Interviewer: The target is an Hpt domain-containing protein from Hypnocyclicus thermotrophus.

Target sequence: MVIIMTNEELKKIFLENNNKILNNLDKNNDNYRQAIHKLCSIAMCFDDDIVIDLSIEIAENKENKKLVKEKLDNLNNYIQINYKNY

Starting nanobody: QVQLQESGGGLVQPGGSLRLSCAASGSISGVRLLGWYRQAPGKQREPVAISNRYGRTSYAEPVKGRFTISRDNAQNKVYLQMNSLKPEDTAVYYCWLEVKGEAPSSWGQGTQVTVSS

Backbone model:
Amino acid sequence: MVIIMTNEELKKIFLENNNKILNNLDKNNDNYRQAIHKLCSIAMCFDDDIVIDLSIEIAENKENKKLVKEKLDNLNNYIQINYKNY
Amino acid sequence: QVQLQESGGGLVQPGGSLRLSCAASGSISGVRLLGWYRQAPGKQREPVAISNRYGRTSYAEPVKGRFTISRDNAQNKVYLQMNSLKPEDTAVYYCWLEVKGEAPSSWGQGTQVTVSS
């Protein structure tokens, strides 16, 4: 059975997962690793190359916490403006 | 790394206009995202306007219809035209670029915009 997610639910789950990454940047714990692992699969649901490309770059560079924070901040800004009405 | 320098801020009365400029030290034609954000005293930084690599522009709701982002690839500049300014637009404005594989080289000090009668 395929569960159909609303656009509002997709945005909420994505932003919540992004916040988990941000809140665990300096801890490198299981919460960080799980949130990084989920990032790309949630991002693919947007069907937006910007969202997907940024998410892949973040996941590929998970050990570079400065890069992860900066790219994730940019991704969050993009979502807030381009998907405001989701 | 690309270095950024904001300018064009100032003191203006409500209803007035300002045009902010952002000079980049290198090419902006291939950047993934570019835009402006602002930070008012005691508040978190918030996005204002974004342009993506496909030319799509998007604006935060409080500025929609009043602000226009544009770019000049030949001069490596990004602009923010701000019309019908309100006191709530008072903030330090920062430009930003998002380039795959790189962090911005400089965020600068931003440019102060003050809207006051």

Every structure and binding outcome here comes from computed predictions rather than measurements.

If R32A were made in the first round, would binding suffer?

Designer: Yes, predicted binding suffers. Numbering each chain sequentially, the binder's Arg32 sits in CDR1. It rests against target Ile50 and Leu54 and forms a salt bridge with Glu57. Alanine has neither the reach nor the charge, which may explain why no reliable pose emerges. The starting design remains our template, the best so far.

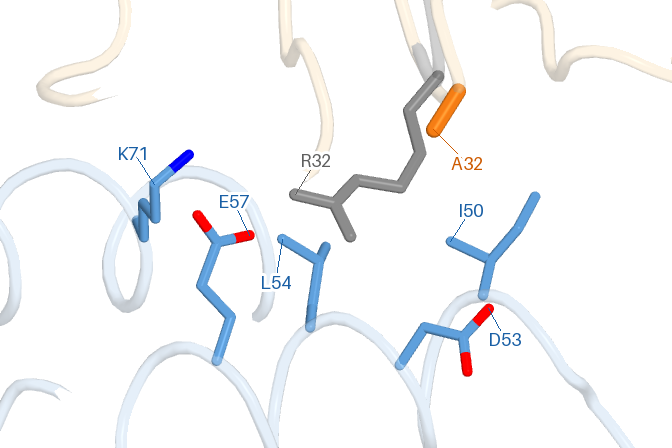
R32A near target Ile50, Asp53, Leu54, Glu57 and Lys71, with the old side chain gray, the new one orange and target residues blue. These views use one predicted model apiece and draw its polar contacts as dashes; the description keeps to bonds found in a majority of the models.

Interviewer: Could R32G/G101S give the binder a tighter hold?

Designer: No, the predicted hold is far looser, with no dependable pose. The arginine goes again, and serine replaces a CDR3 glycine whose backbone hydrogen-bonds to target Glu57. Either mutation could alter a loop's shape, and their effects can't be separated.

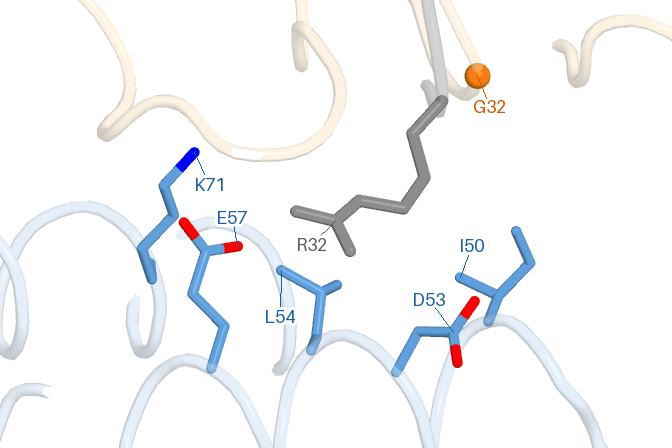
R32G laid onto the template's pose, near target Ile50, Leu54 and Glu57.

Interviewer: Tell me whether S58M leaves binding better or worse than the template's.

Designer: Worse, by prediction. Ser58 in CDR2 touches target Ile81 and hydrogen-bonds to Asn82. Methionine is longer and lacks the hydroxyl, so it probably fits poorly, though its placement is uncertain.

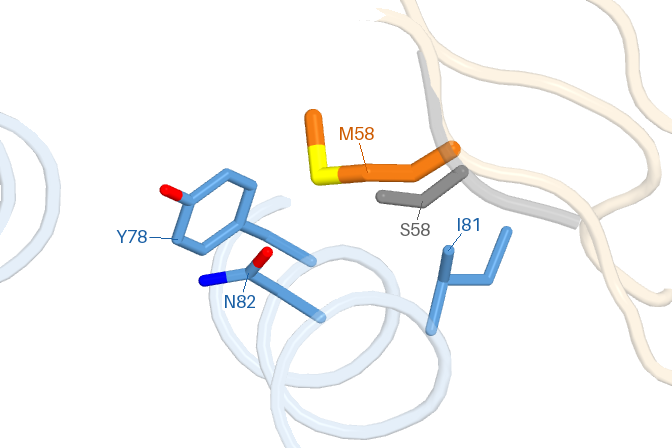
S58M beside target Tyr78, Ile81 and Asn82.

Interviewer: Comment on whether S105N favours or disfavours binding.

Designer: It strongly favours predicted binding. Ser105 in CDR3 has no steady partner, whereas asparagine lies against target Glu70 and hydrogen-bonds to both Glu70 and Asn74. The longer amide apparently spans a gap that serine cannot.

Elsewhere, binder Asn52 gains contacts with target Ile50 and Tyr78, and binder Arg56 pairs with target Asp48, although some packing on target Leu54 and Ile81 is lost. This becomes the template.

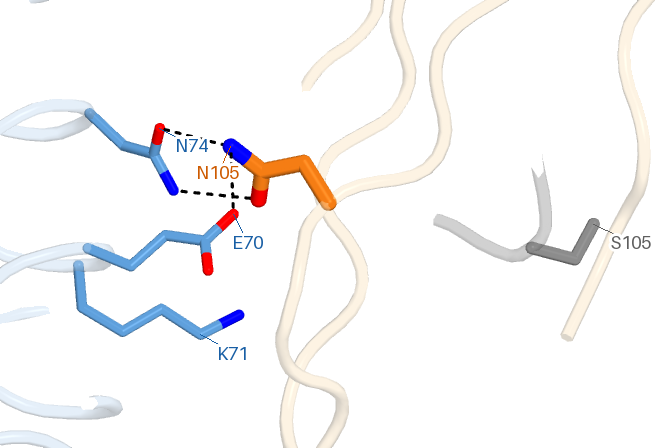
S105N with target Glu70, Lys71 and Asn74, the old binder laid onto the new pose.

Interviewer: Will the target be bound less tightly after R53F/K100R?

Designer: No, more tightly in the prediction. In CDR2, Arg53 gives up its salt bridge to target Asp53, and phenylalanine only grazes target Ile50. In CDR3, Lys100 already pairs with target Asp53. Arginine keeps that pairing, hydrogen-bonds to the same residue's backbone, lies along Glu57 and adds a salt bridge to Glu60.

Its broad charged group seems suited to this acidic helix, but this round can't apportion the credit. Both mutations join the template, despite a lost hydrogen bond between binder Asn105 and target Glu70.

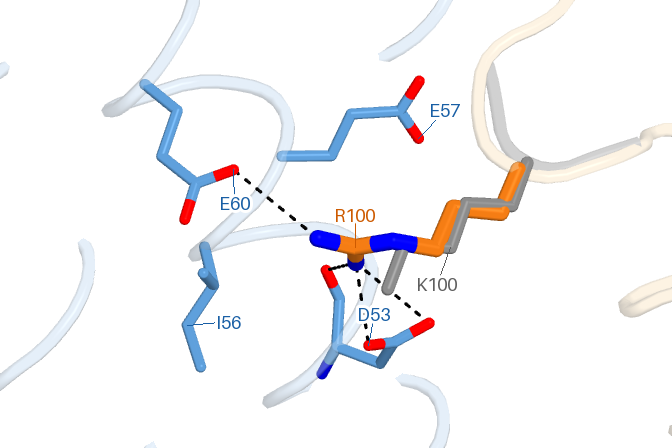
K100R with target Asp53, Ile56, Glu57 and Glu60.

Interviewer: Does the reversal F53R hurt binding?

Designer: Yes, it hurts predicted binding badly. The restored arginine touches target Ile50 without regaining its salt bridge, and binder Arg56 loses its pairing with target Asp48. So the binder's Phe53 matters in this template, although its own slight contact doesn't explain why.

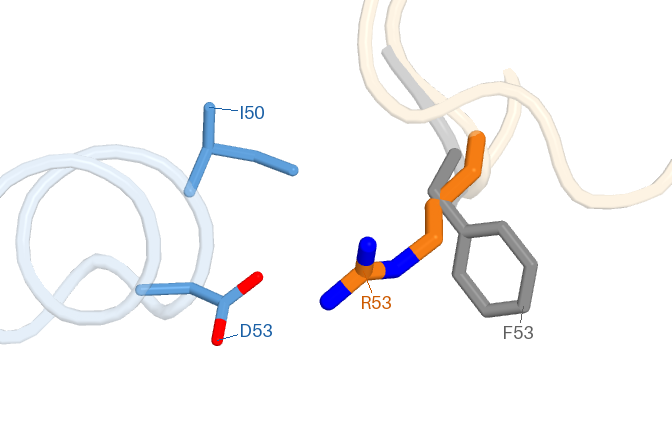
F53R near target Ile50 and Asp53.

Interviewer: If R100A were made, would binding suffer?

Designer: Yes, it is expected to suffer severely, and the binder can't be placed reliably. A methyl group cannot replace arginine's salt bridges to target Asp53 and Glu60, which suggests that a long, positive side chain helps anchor CDR3.

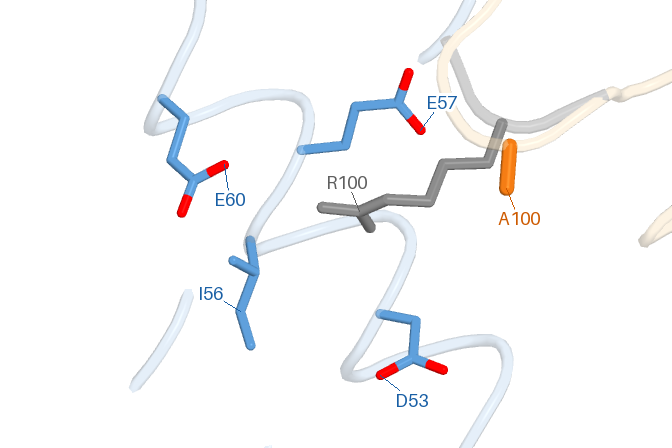
R100A facing target Asp53, Ile56, Glu57 and Glu60.

Interviewer: Could E98D tighten the hold?

Designer: No, the modelled hold is looser. Glu98 in CDR3 pairs with target Lys71 and touches Asn74, while sitting near the like-charged Glu57. The shorter aspartate keeps both contacts, avoids that close approach and adds a hydrogen bond to Asn74. Other contacts appear too, but binder Arg56 loses its bridge to target Asp48. That loss may contribute, since the local contacts don't explain the decline.

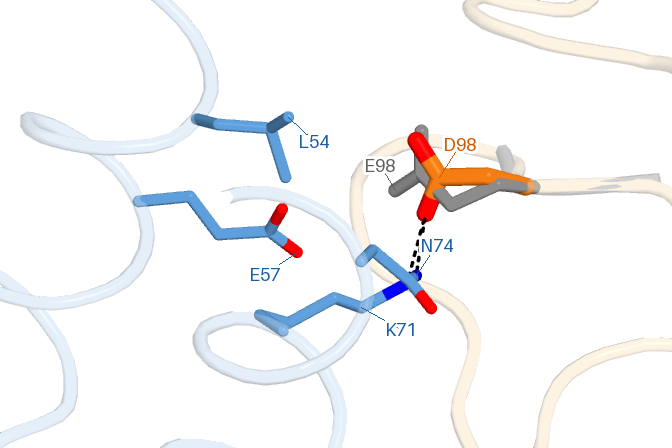
E98D among target Leu54, Glu57, Lys71 and Asn74.

Interviewer: Tell me whether S58F makes binding better or worse.

Designer: Far worse, as computed. Phenylalanine contacts target Tyr78, Ile81 and Asn82 but forfeits serine's hydrogen bond to Asn82. Binder Arg56 also parts from target Asp48, and binder Asn105 from target Glu70. The ring may make room for itself by shifting the binder, at the expense of contacts some distance away.

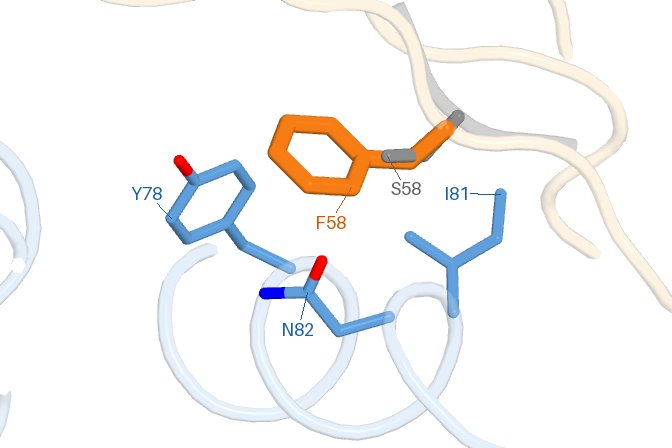
S58F beside target Tyr78, Ile81 and Asn82.

Interviewer: Does R32V favour or disfavour binding?

Designer: It strongly disfavours predicted binding, leaving no trustworthy pose. In this template, binder Arg32 bridges to both Asp53 and Glu57 on the target while lying against its Ile50 and Leu54. Valine is hydrophobic but short and uncharged. Taken with alanine and glycine, it suggests a need for arginine's combination of a long stem and a positive tip.

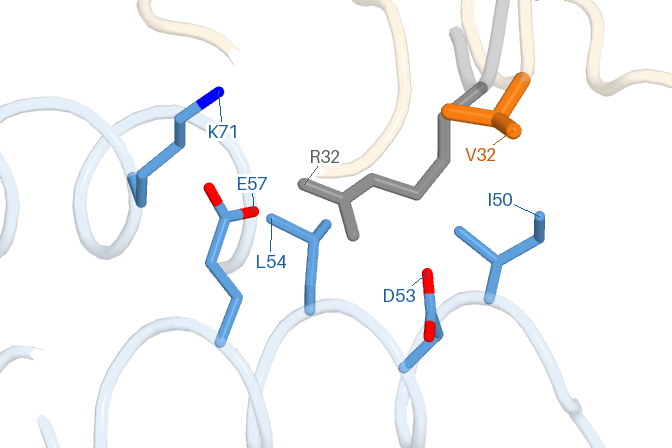
R32V laid onto the template's pose, near target Ile50, Asp53, Leu54 and Glu57.

Interviewer: Will the target be bound less tightly after F53R/S58G?

Designer: Yes, much less tightly, according to the prediction. Arginine again touches target Ile50, while glycine loses the hydrogen bond to target Asn82 and only brushes that residue and Ile81. Binder Asn105 also loses its hold on target Glu70. F53R is already very costly alone, so glycine's share is unclear.

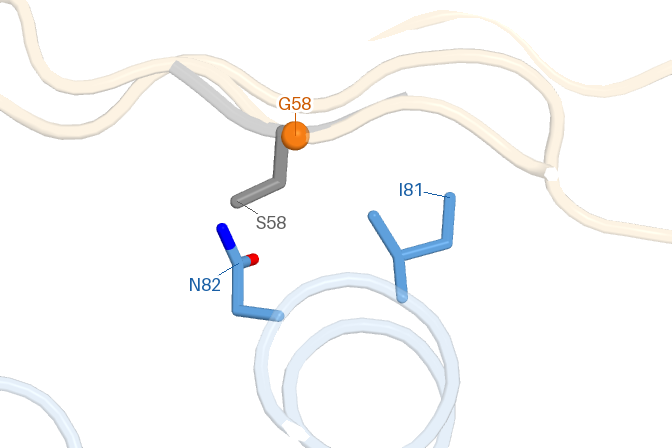
S58G with target Ile81 and Asn82.

Interviewer: Does I50F/Y54L hurt binding?

Designer: Yes, modelled binding weakens. Both positions lie in CDR2. The binder's Ile50 sits against target Tyr78 and Ile81, and phenylalanine extends that contact to Asn77. Binder Tyr54 covers target Asp49 and Ile50, whereas leucine finds no lasting partner. Other packing is rearranged, and binder Asn52 loses its hydrogen bond to target Tyr78. The losses seem to outweigh the gains, but neither mutation is isolated.

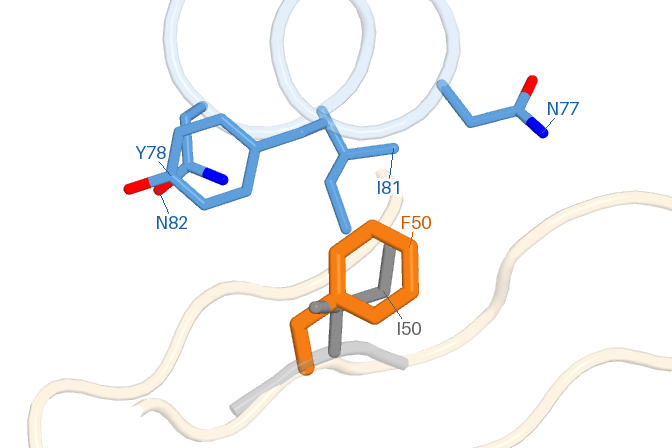
I50F near target Asn77, Tyr78, Ile81 and Asn82.

Interviewer: Would binding suffer with N105Y?

Designer: Yes, predicted binding falls sharply, and no convincing pose remains. Binder Asn105 hydrogen-bonds to target Asn74 and, through its backbone, to Glu70. Tyrosine may be too bulky for this spot, just as serine seems too short.

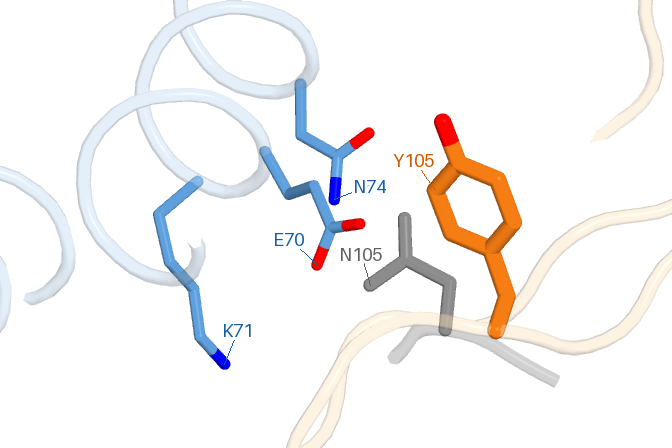
N105Y beside target Glu70, Lys71 and Asn74.

Interviewer: Could Y54F/V99I give a tighter hold?

Designer: No, the expected hold stays similar. Phenylalanine keeps tyrosine's contacts with target Asp49 and Ile50, so the hydroxyl looks dispensable. Position 99 in CDR3 hydrogen-bonds to target Lys71 through its backbone, and isoleucine, branched like valine, preserves that bond. The template is unchanged.

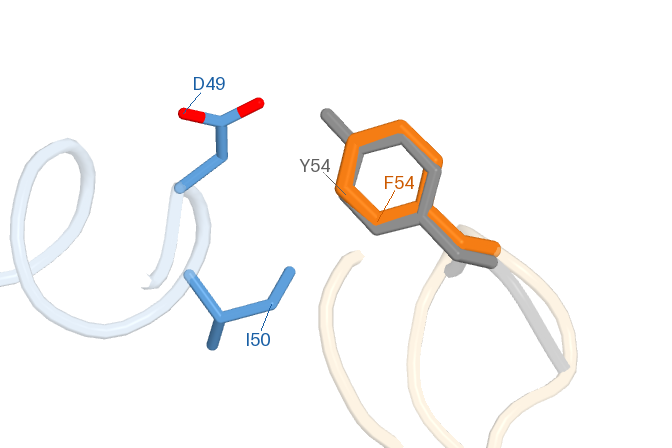
Y54F with target Asp49 and Ile50.

Interviewer: Tell me whether Y54L/R100K binds better or worse than the template.

Designer: Worse, in the prediction. Leucine again loses the contacts with target Asp49 and Ile50, and again the hydrogen bond from binder Asn52 to target Tyr78 disappears. Lysine keeps only the salt bridge to target Asp53, giving up that residue's backbone, Glu57 and Glu60. Either mutation could account for the decline.

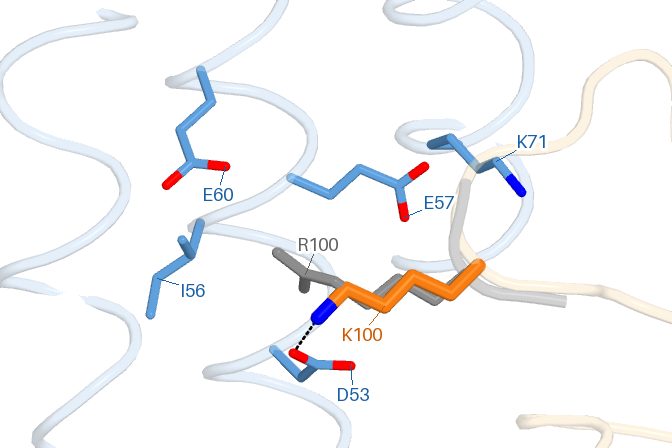
R100K near target Asp53, Ile56, Glu57, Glu60 and Lys71.

Interviewer: Comment on whether W96D favours or disfavours binding.

Designer: It heavily disfavours computed binding, and the pose becomes uncertain. Trp96 in CDR3 rests against target Asn74. Aspartate replaces a broad ring with a small charged group that is costly to bury. It may also remove support for the loop itself.

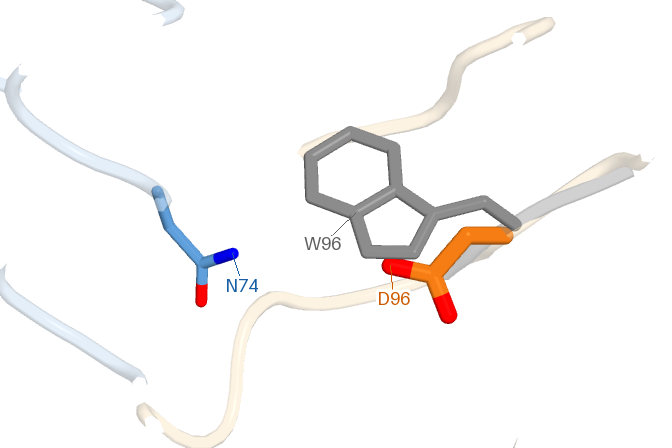
W96D laid onto the template's pose, beside target Asn74.

Interviewer: Will the target be bound less tightly after L33P?

Designer: Yes, far less tightly by prediction, with no reliable placement. Leu33 in CDR1 makes hydrophobic contact with target Ile50 and Tyr78. Proline reaches less far, restricts the backbone and lacks an amide hydrogen, so both packing and local structure could suffer.

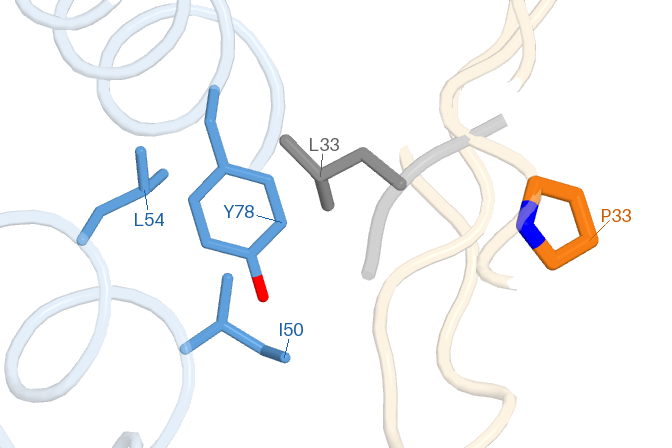
L33P laid onto the template's pose, near target Ile50, Leu54 and Tyr78.

Interviewer: Does V99Y hurt binding?

Designer: Yes, predicted binding drops steeply. The backbone hydrogen bond to target Lys71 survives, and new contacts form with target Leu67, Lys71 and Ile81. However, the neighbouring binder Arg100 loses its packing on target Asp53 and Glu57 and its bond to the Asp53 backbone. The large ring probably reshapes CDR3 in a way that isoleucine does not.

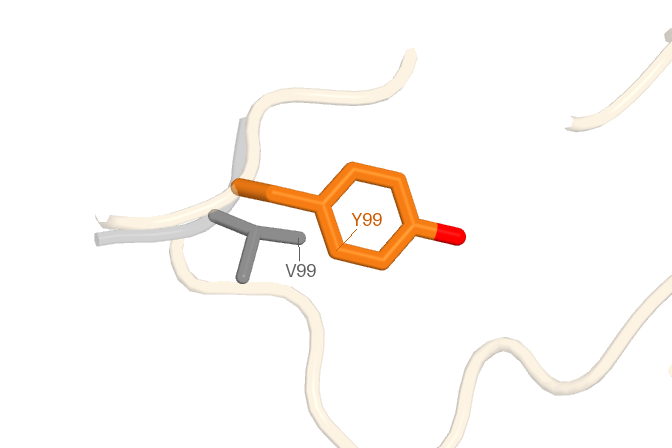
Close-up of V99Y in the binder.

Interviewer: Which design is best overall?

Designer: The template carrying R53F/K100R/S105N. It is predicted to bind far better than the start, and its interface is modelled with confidence.

Final sequence: QVQLQESGGGLVQPGGSLRLSCAASGSISGVRLLGWYRQAPGKQREPVAISNFYGRTSYAEPVKGRFTISRDNAQNKVYLQMNSLKPEDTAVYYCWLEVRGEAPNSWGQGTQVTVSS

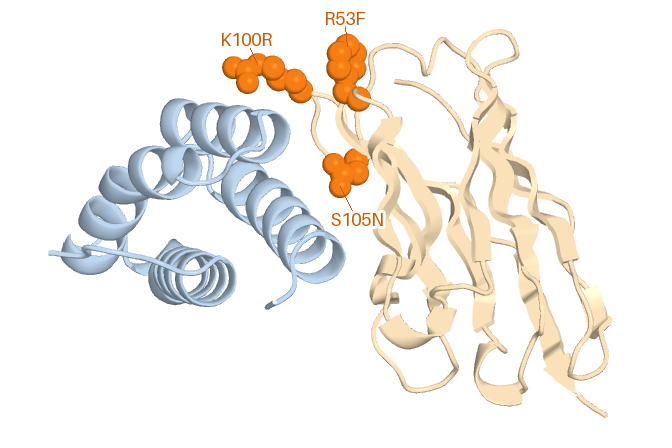
The whole final complex, with the target pale blue, the binder pale orange and side chains that differ from the start as orange spheres.

Interviewer: What does this target want from a binder?

Designer: The predictions favour long, positive side chains facing the target's acidic Asp53, Glu57 and Glu60, supplied by binder Arg32 and Arg100. Against target Glu70, Lys71 and Asn74, they favour a compact amide at binder position 105, glutamate over aspartate at 98 and tryptophan's broad ring at 96.

The target's hydrophobic Ile50, Tyr78 and Ile81 are covered by binder Leu33, Ile50 and an aromatic residue at 54, where tyrosine and phenylalanine both appear to serve. Beside them, the binder's small, polar Ser58 suits target Asn82. Phenylalanine is preferred to arginine at binder position 53, for reasons its contacts leave unclear.

The predictions argue against shortening either anchoring arginine, placing bulky rings at binder positions 58, 99 or 105, or introducing proline at 33 or aspartate at 96. They also favour keeping the wider network intact, including binder Arg56 with target Asp48 and binder Asn52 with target Tyr78. Several variants add contacts locally, lose one of those links and end up with weaker predicted binding.